The nanobody studied here covers a surface of strands and loops on a MoaD/ThiS family protein from Lentisphaera, where aromatic and aliphatic side chains lie beside a few charged ones.

Target sequence, possibly one domain of the protein: MNCYHLQYFSLLGDFTKKSSEALNSEAQSPEELYAEIEQIYSFSYDKDKFRVAINDEFSDWNTALNDGDRIVFIPPVAGG

Starting nanobody: EVQLVESGGGLVQAGGSLRLSCVASGINVGERIMAWYRQPPGNERDWVATIIKRSTDYADSVKGRFTVSRDNAKNTLYLQMNSLEPEDTATYYCWDEYTEIWGQGTLVTVSS

The predicted pose of the binder on its target:
Amino acid sequence: MNCYHLQYFSLLGDFTKKSSEALNSEAQSPEELYAEIEQIYSFSYDKDKFRVAINDEFSDWNTALNDGDRIVFIPPVAGG
Amino acid sequence: EVQLVESGGGLVQAGGSLRLSCVASGINVGERIMAWYRQPPGNERDWVATIIKRSTDYADSVKGRFTVSRDNAKNTLYLQMNSLEPEDTATYYCWDEYTEIWGQGTLVTVSS
Repeated sequence: MNCYHLQYFSLLGDFTKKSSEALNSEAQSPEELYAEIEQIYSFSYDKDKFRVAINDEFSDWNTALNDGDRIVFIPPVAGG
Repeated sequence: EVQLVESGGGLVQAGGSLRLSCVASGINVGERIMAWYRQPPGNERDWVATIIKRSTDYADSVKGRFTVSRDNAKNTLYLQMNSLEPEDTATYYCWDEYTEIWGQGTLVTVSS
């Protein structure tokens, strides 16, 4: 169980009704974390439309997450 | 109030270079997720590049030719465009992911 800090922009802000949150999670990767928030907030949107960044660095969807990580899912062009 | 003001556009021959600037006020560009987008004539706005701190990502069509950077002392985001092609002709926009504010755009025309 890790604590992750998520920042939501655009579409994700709309789906979650939040700009940010601290989330306790057993997810080990951004892919697993994204699937978890889809479940929590009851939405479905192709993760491959986003870019993922961990601690201010672009990363892959399978990158291992650590406790305290800051994760951002950067929305697609048309999100604006 | 947040403002983004793009400049540096103009007419350039294919193979040429330009550097675009985006001067910001009301935000600190060094602490933001900032991006460049472009809108070719008669088309939708396309993503060009994004910068987070010092980490950058680029659209495949511009990788190796364009470089995004910033100067925090001047609160300015840059897009260095090299090896320009006619397909790069577009109005270029600066974007702040946090406030979702667009600049007014600066036109780049690449002639063959």

All structures and binding effects described here come from computation rather than measurement. Numbering is sequential along each chain, not by an antibody scheme. Every change is in the nanobody, and each candidate is compared with the parent, the best design so far.

Initially, CDR1 and CDR3 meet the target's Phe9, while CDR2 lies along the target's Asp56, Glu57 and Phe58.

What happens when CDR2 takes Ile52 to Arg and Lys53 to Asn?

Result: Predicted binding is greatly reduced. No reliable pose emerges. In the parent both residues touch the target's Asp56, and Ile52 also meets its Phe58 and Ile74, hydrophobic neighbours that may tolerate a charge poorly.

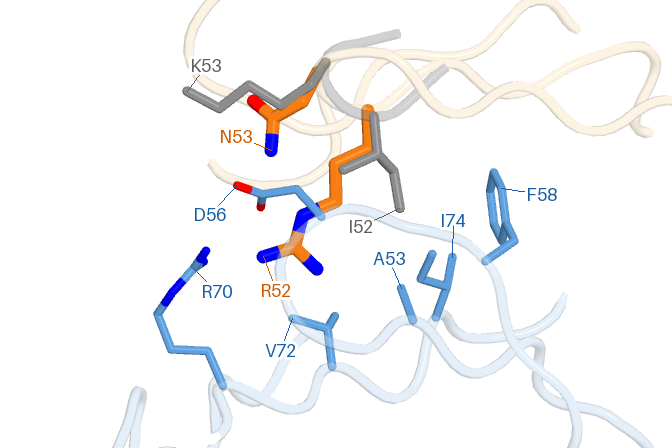
Ile52 to Arg and Lys53 to Asn, overlaid on the parent's pose near the target's Asp56, Phe58 and Ile74, with old side chains gray, new ones orange and target residues blue. In every panel, a dashed line is a polar contact in that particular model; the discussion ignores those that don't recur across predictions.

How do Thr56 to Val in CDR2 and Glu97 to Leu in CDR3 fare?

Result: The pair is predicted to be helpful and becomes the parent. Position 56 still only grazes the target's Phe58. Leu97 keeps glutamate's contact with the target's Phe9 and adds Pro75, plausibly suiting these nonpolar rings better. The nanobody's Glu100 gains a hydrogen bond to the target's Ser10, while Ile52 leaves the target's Ile74.

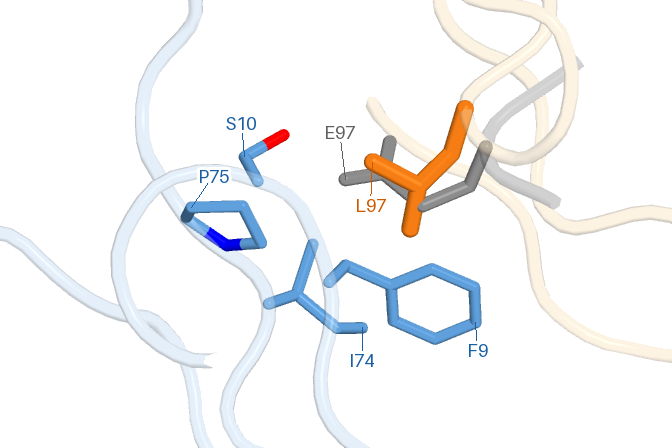
Glu97 to Leu beside the target's Phe9 and Pro75.

What about Ile52 to Val with Asp57 to Ser, both in CDR2?

Result: Predicted binding is reduced. Valine keeps isoleucine's contacts with the target's Ala53, Asp56 and Phe58. Serine replaces a salt bridge to the target's Arg51 with a hydrogen bond, so lost charge pairing may be the cost.

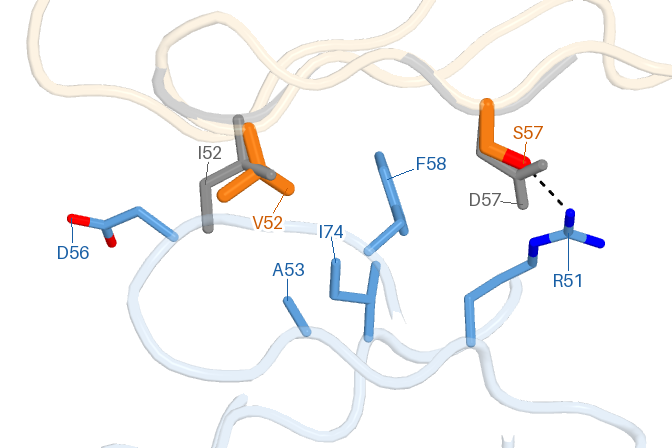
Ile52 to Val and Asp57 to Ser near the target's Arg51, Ala53 and Phe58.

What does Asp57 to Trp do alone?

Result: This change is predicted to be harmful. Tryptophan rests against the target's Arg51 and Phe58 but forms no salt bridge, suggesting that bulk cannot replace the negative charge.

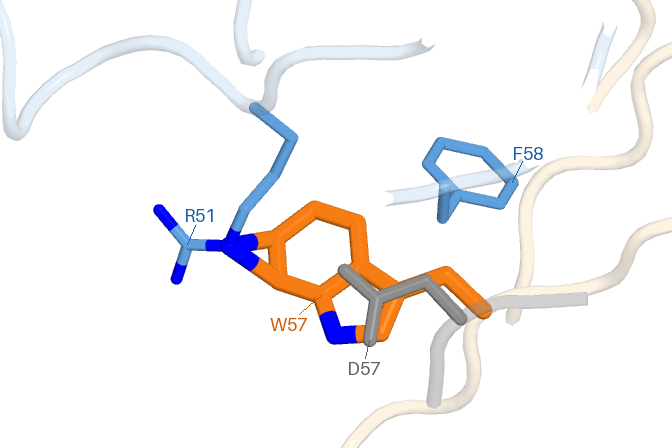
Asp57 to Trp beside the target's Arg51 and Phe58.

What follows from Lys53 to Gly in CDR2 and Tyr98 to Asn in CDR3?

Result: Predicted binding is improved, and this candidate is the new parent. Glycine keeps little of lysine's contact with the target's Asp56, while asparagine, like tyrosine, lies against the target's Phe9. Neither large side chain seems necessary, but the contacts do not explain the gain.

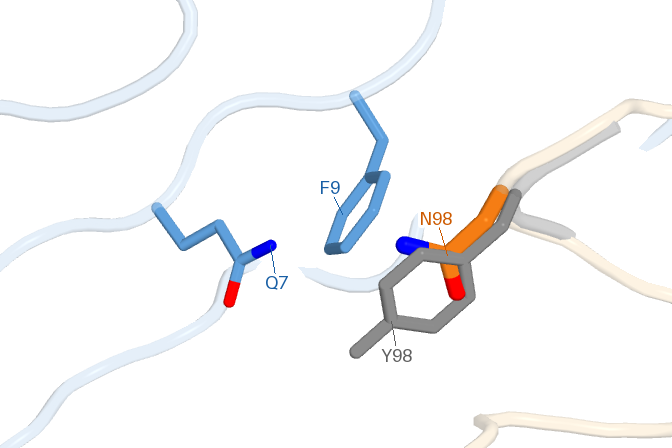
Tyr98 to Asn near the target's Gln7 and Phe9.

How does the parent respond to Ser55 to Phe in CDR2 and Trp95 to Tyr in CDR3?

Result: Together they are predicted to be very harmful. Phe55 touches the target's Glu57 and Phe58 but lacks serine's hydrogen bond to the Phe58 backbone, a possible cause. Tyr95 reaches the target's Ala78, where tryptophan had no stable contact, and the nanobody's Trp102 shifts there from the target's Val77.

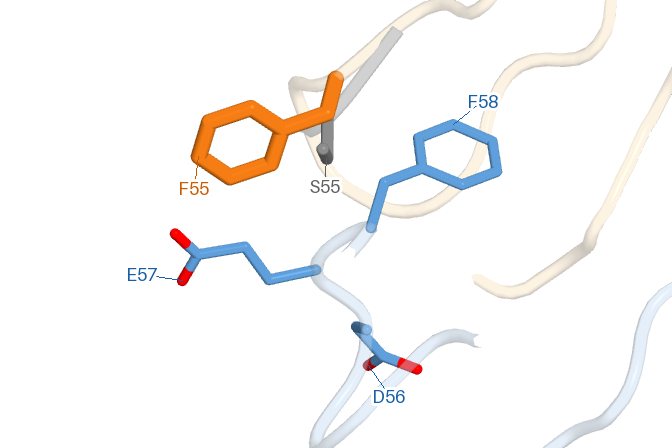
Ser55 to Phe beside the target's Glu57 and Phe58.

What if CDR2 carries Arg54 to Phe and Asp57 to Gly?

Result: Predicted binding is sharply reduced. Position 54 only brushes the target's Asp56 either way. Glycine gives up the salt bridge to the target's Arg51 and most contact with its Phe58, the likelier explanation, even though the nanobody's Trp47 now touches that arginine.

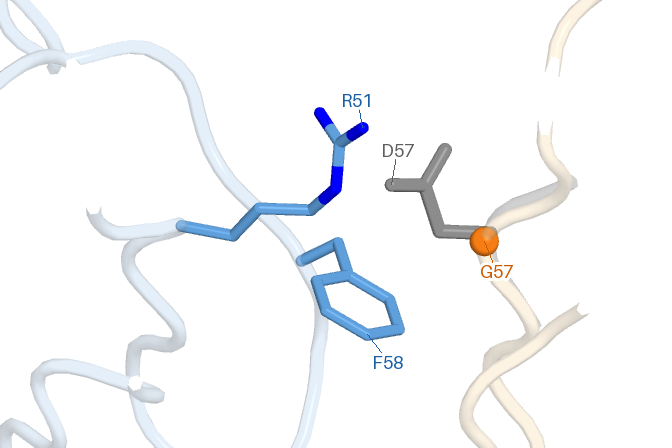
Asp57 to Gly near the target's Arg51 and Phe58.

What is the effect of Arg32 to Gln in CDR1?

Result: It is predicted to be helpful and is carried into the parent. Neither residue holds a lasting contact with the target, so any benefit of removing this positive charge is presumably indirect.

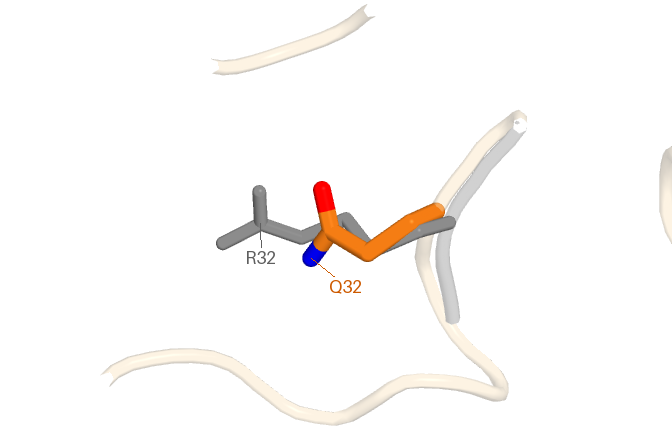
Arg32 to Gln, with no target residue near enough to draw.

How does Ser55 to Tyr fare alone?

Result: Predicted binding is greatly reduced. Like phenylalanine, tyrosine touches the target's Glu57 and Phe58 without the backbone hydrogen bond. The nanobody also loses contacts with the target's Ile74, Ala53 and Ser10, suggesting that the ring disturbs the wider fit.

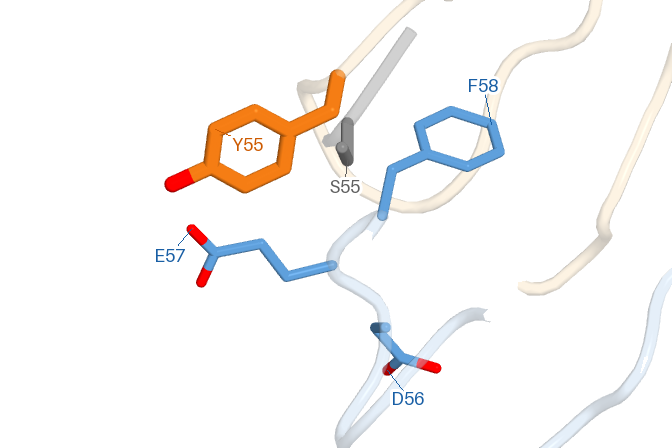
Ser55 to Tyr beside the target's Glu57 and Phe58.

What comes of Thr50 to Phe in CDR2 with Leu97 to Ile?

Result: The combination is predicted to be very harmful. Phe50 extends threonine's contact with the target's Phe58 to its Arg51 and Ile74, and Ile97 retains the target's Phe9 and Pro75. Crowding or altered branching could matter, but the contacts reveal no clear cause.

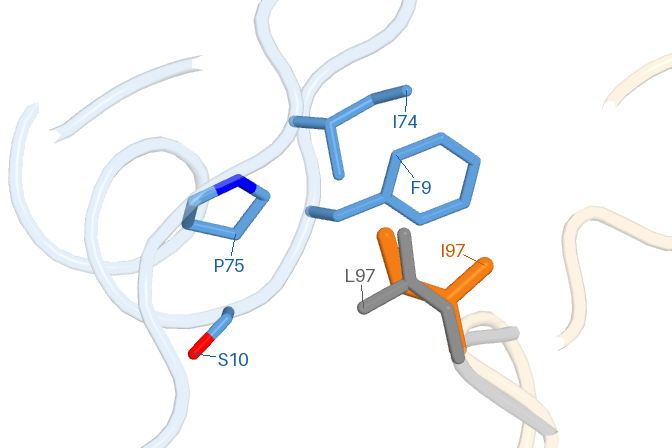
Leu97 to Ile beside the target's Phe9 and Pro75.

What about Ile33 to Leu in CDR1 with Val56 to Ile?

Result: Predicted binding is reduced by a wide margin. Ile33 spans the target's Phe9 and Ile74, whereas leucine reaches only Ile74. Position 56 stays marginal, so the lost aromatic contact is the stronger suspect.

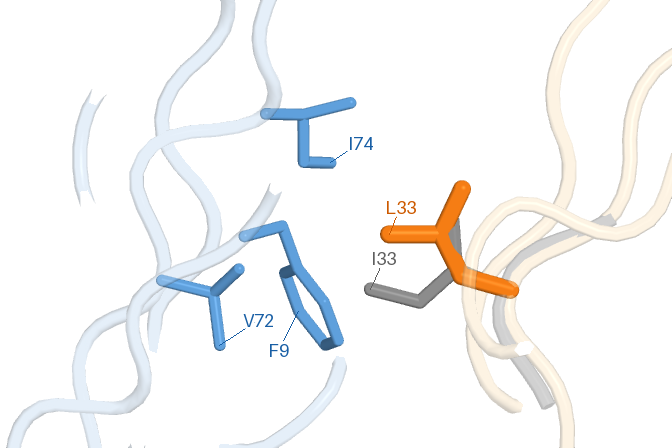
Ile33 to Leu near the target's Phe9 and Ile74.

And Ile33 to Leu with Leu97 to Ile?

Result: This pairing is predicted to be strongly harmful. Leu33 again misses the target's Phe9. Ile97 keeps leucine's partners, but Glu100 loses its hydrogen bond to the target's Ser10. Shape seems to matter even between isomers, though neither change is tested alone.

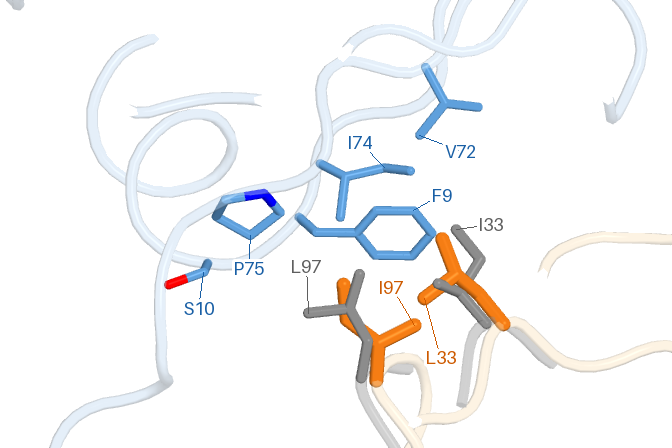
Leu97 to Ile and Ile33 to Leu near the target's Phe9, Ile74 and Pro75.

What does Leu97 to Ser do?

Result: Predicted binding is much reduced. Serine loses the target's Pro75 and scarcely reaches its Phe9, probably being too short and polar to cover these rings.

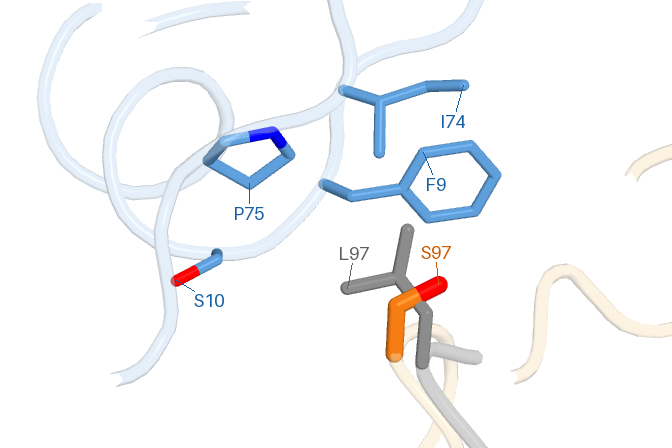
Leu97 to Ser near the target's Phe9 and Pro75.

How does Ile52 to Lys compare with the parent?

Result: The change is predicted to be very harmful. As with arginine, no dependable pose is found. Isoleucine's site by the target's Ala53 and Phe58 appears unsuited to a long, positive side chain, despite the target's nearby Asp56.

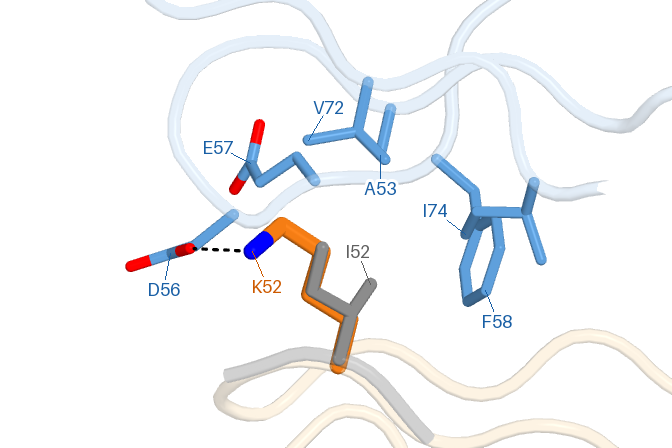
Ile52 to Lys near the target's Ala53, Asp56 and Phe58.

What happens with Ile33 to Val and Val56 to Leu?

Result: Predicted binding is heavily reduced. Val33 keeps the target's Ile74 but loses its Phe9, so branching like isoleucine's seems insufficient without the length. Position 56 remains peripheral. Leu97 picks up the target's Ile74, and Glu100 switches to the backbone of the target's Ser10.

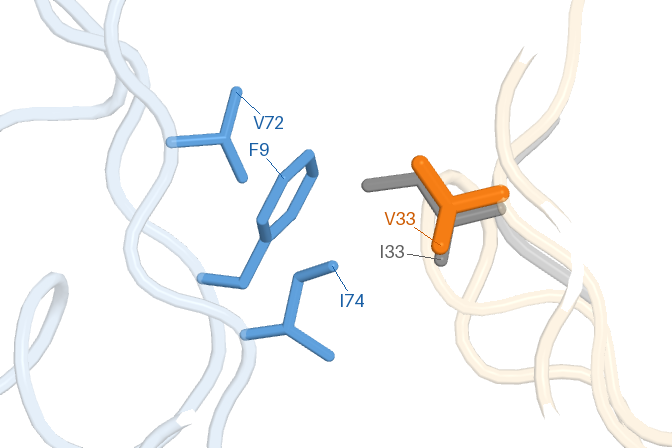
Ile33 to Val near the target's Phe9 and Ile74.

What if Ile33 to Leu accompanies Ile52 to Phe?

Result: The two are predicted to be severely harmful. The pose is too uncertain to assign contacts. Altering both isoleucines may disrupt packing at the target's Phe9 and Phe58 at once.

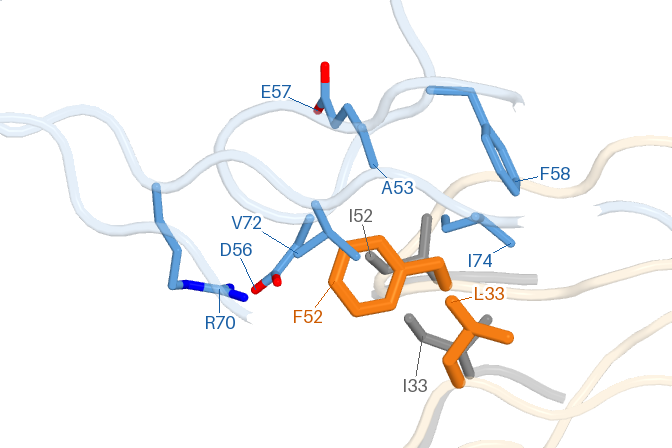
Ile52 to Phe and Ile33 to Leu near the target's Phe9-facing strand residues Val72 and Ile74 and its Phe58.

How do Ile52 to Tyr and Leu97 to Phe fare?

Result: Predicted binding is greatly reduced. Tyr52 keeps isoleucine's partners, adds the target's Val72 and Ile74, and hydrogen-bonds to its Asp56. Phe97, however, trades the target's Phe9 for Ile74, and Glu100 loses its bond to the target's Ser10. Those losses may outweigh the gains.

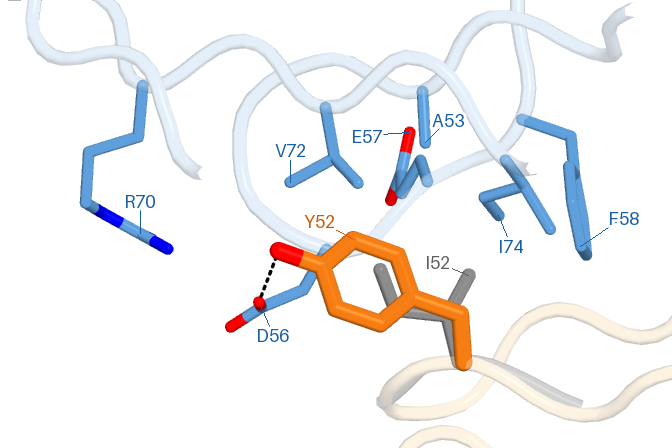
Ile52 to Tyr near the target's Asp56, Phe58, Val72 and Ile74.

The best design overall combines Arg32 to Gln, Lys53 to Gly, Thr56 to Val, Glu97 to Leu and Tyr98 to Asn. Its interface is modelled with confidence, and its predicted binding is greatly improved over the start.

Final nanobody: EVQLVESGGGLVQAGGSLRLSCVASGINVGEQIMAWYRQPPGNERDWVATIIGRSVDYADSVKGRFTVSRDNAKNTLYLQMNSLEPEDTATYYCWDLNTEIWGQGTLVTVSS

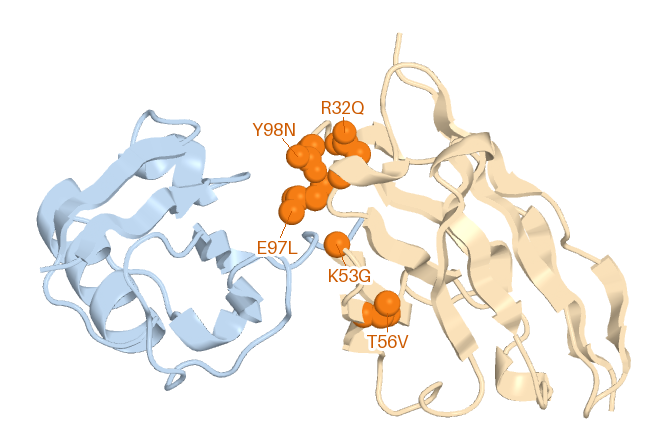
The final complex, with the target pale blue, the nanobody pale orange and side chains that differ from the start as orange spheres.

For this target, the predictions favor closely fitted aliphatic side chains: Ile33 across the target's Phe9 and Ile74, Leu97 against its Phe9 and Pro75, and Ile52 against its Ala53, Asp56 and Phe58. They also favor a small hydrogen-bonding residue, Ser55, at the target's Phe58 backbone, and an acidic one, Asp57, opposite its Arg51. In support, Thr50 touches the target's Phe58, Glu100 bonds to its Ser10, and Tyr37, Trp95 and Trp102 meet its Val77.

The predictions argue against positive charge at nanobody position 52, aromatic rings at 55, losing the acid at 57 and a small polar residue at 97. Trading one hydrophobic side chain for another at 33, 50, 52 or 97 also looks risky, though these swaps appear only alongside other changes. Keeping the contacts with the target's Phe9, Phe58 and Arg51 appears to matter more than adding new ones.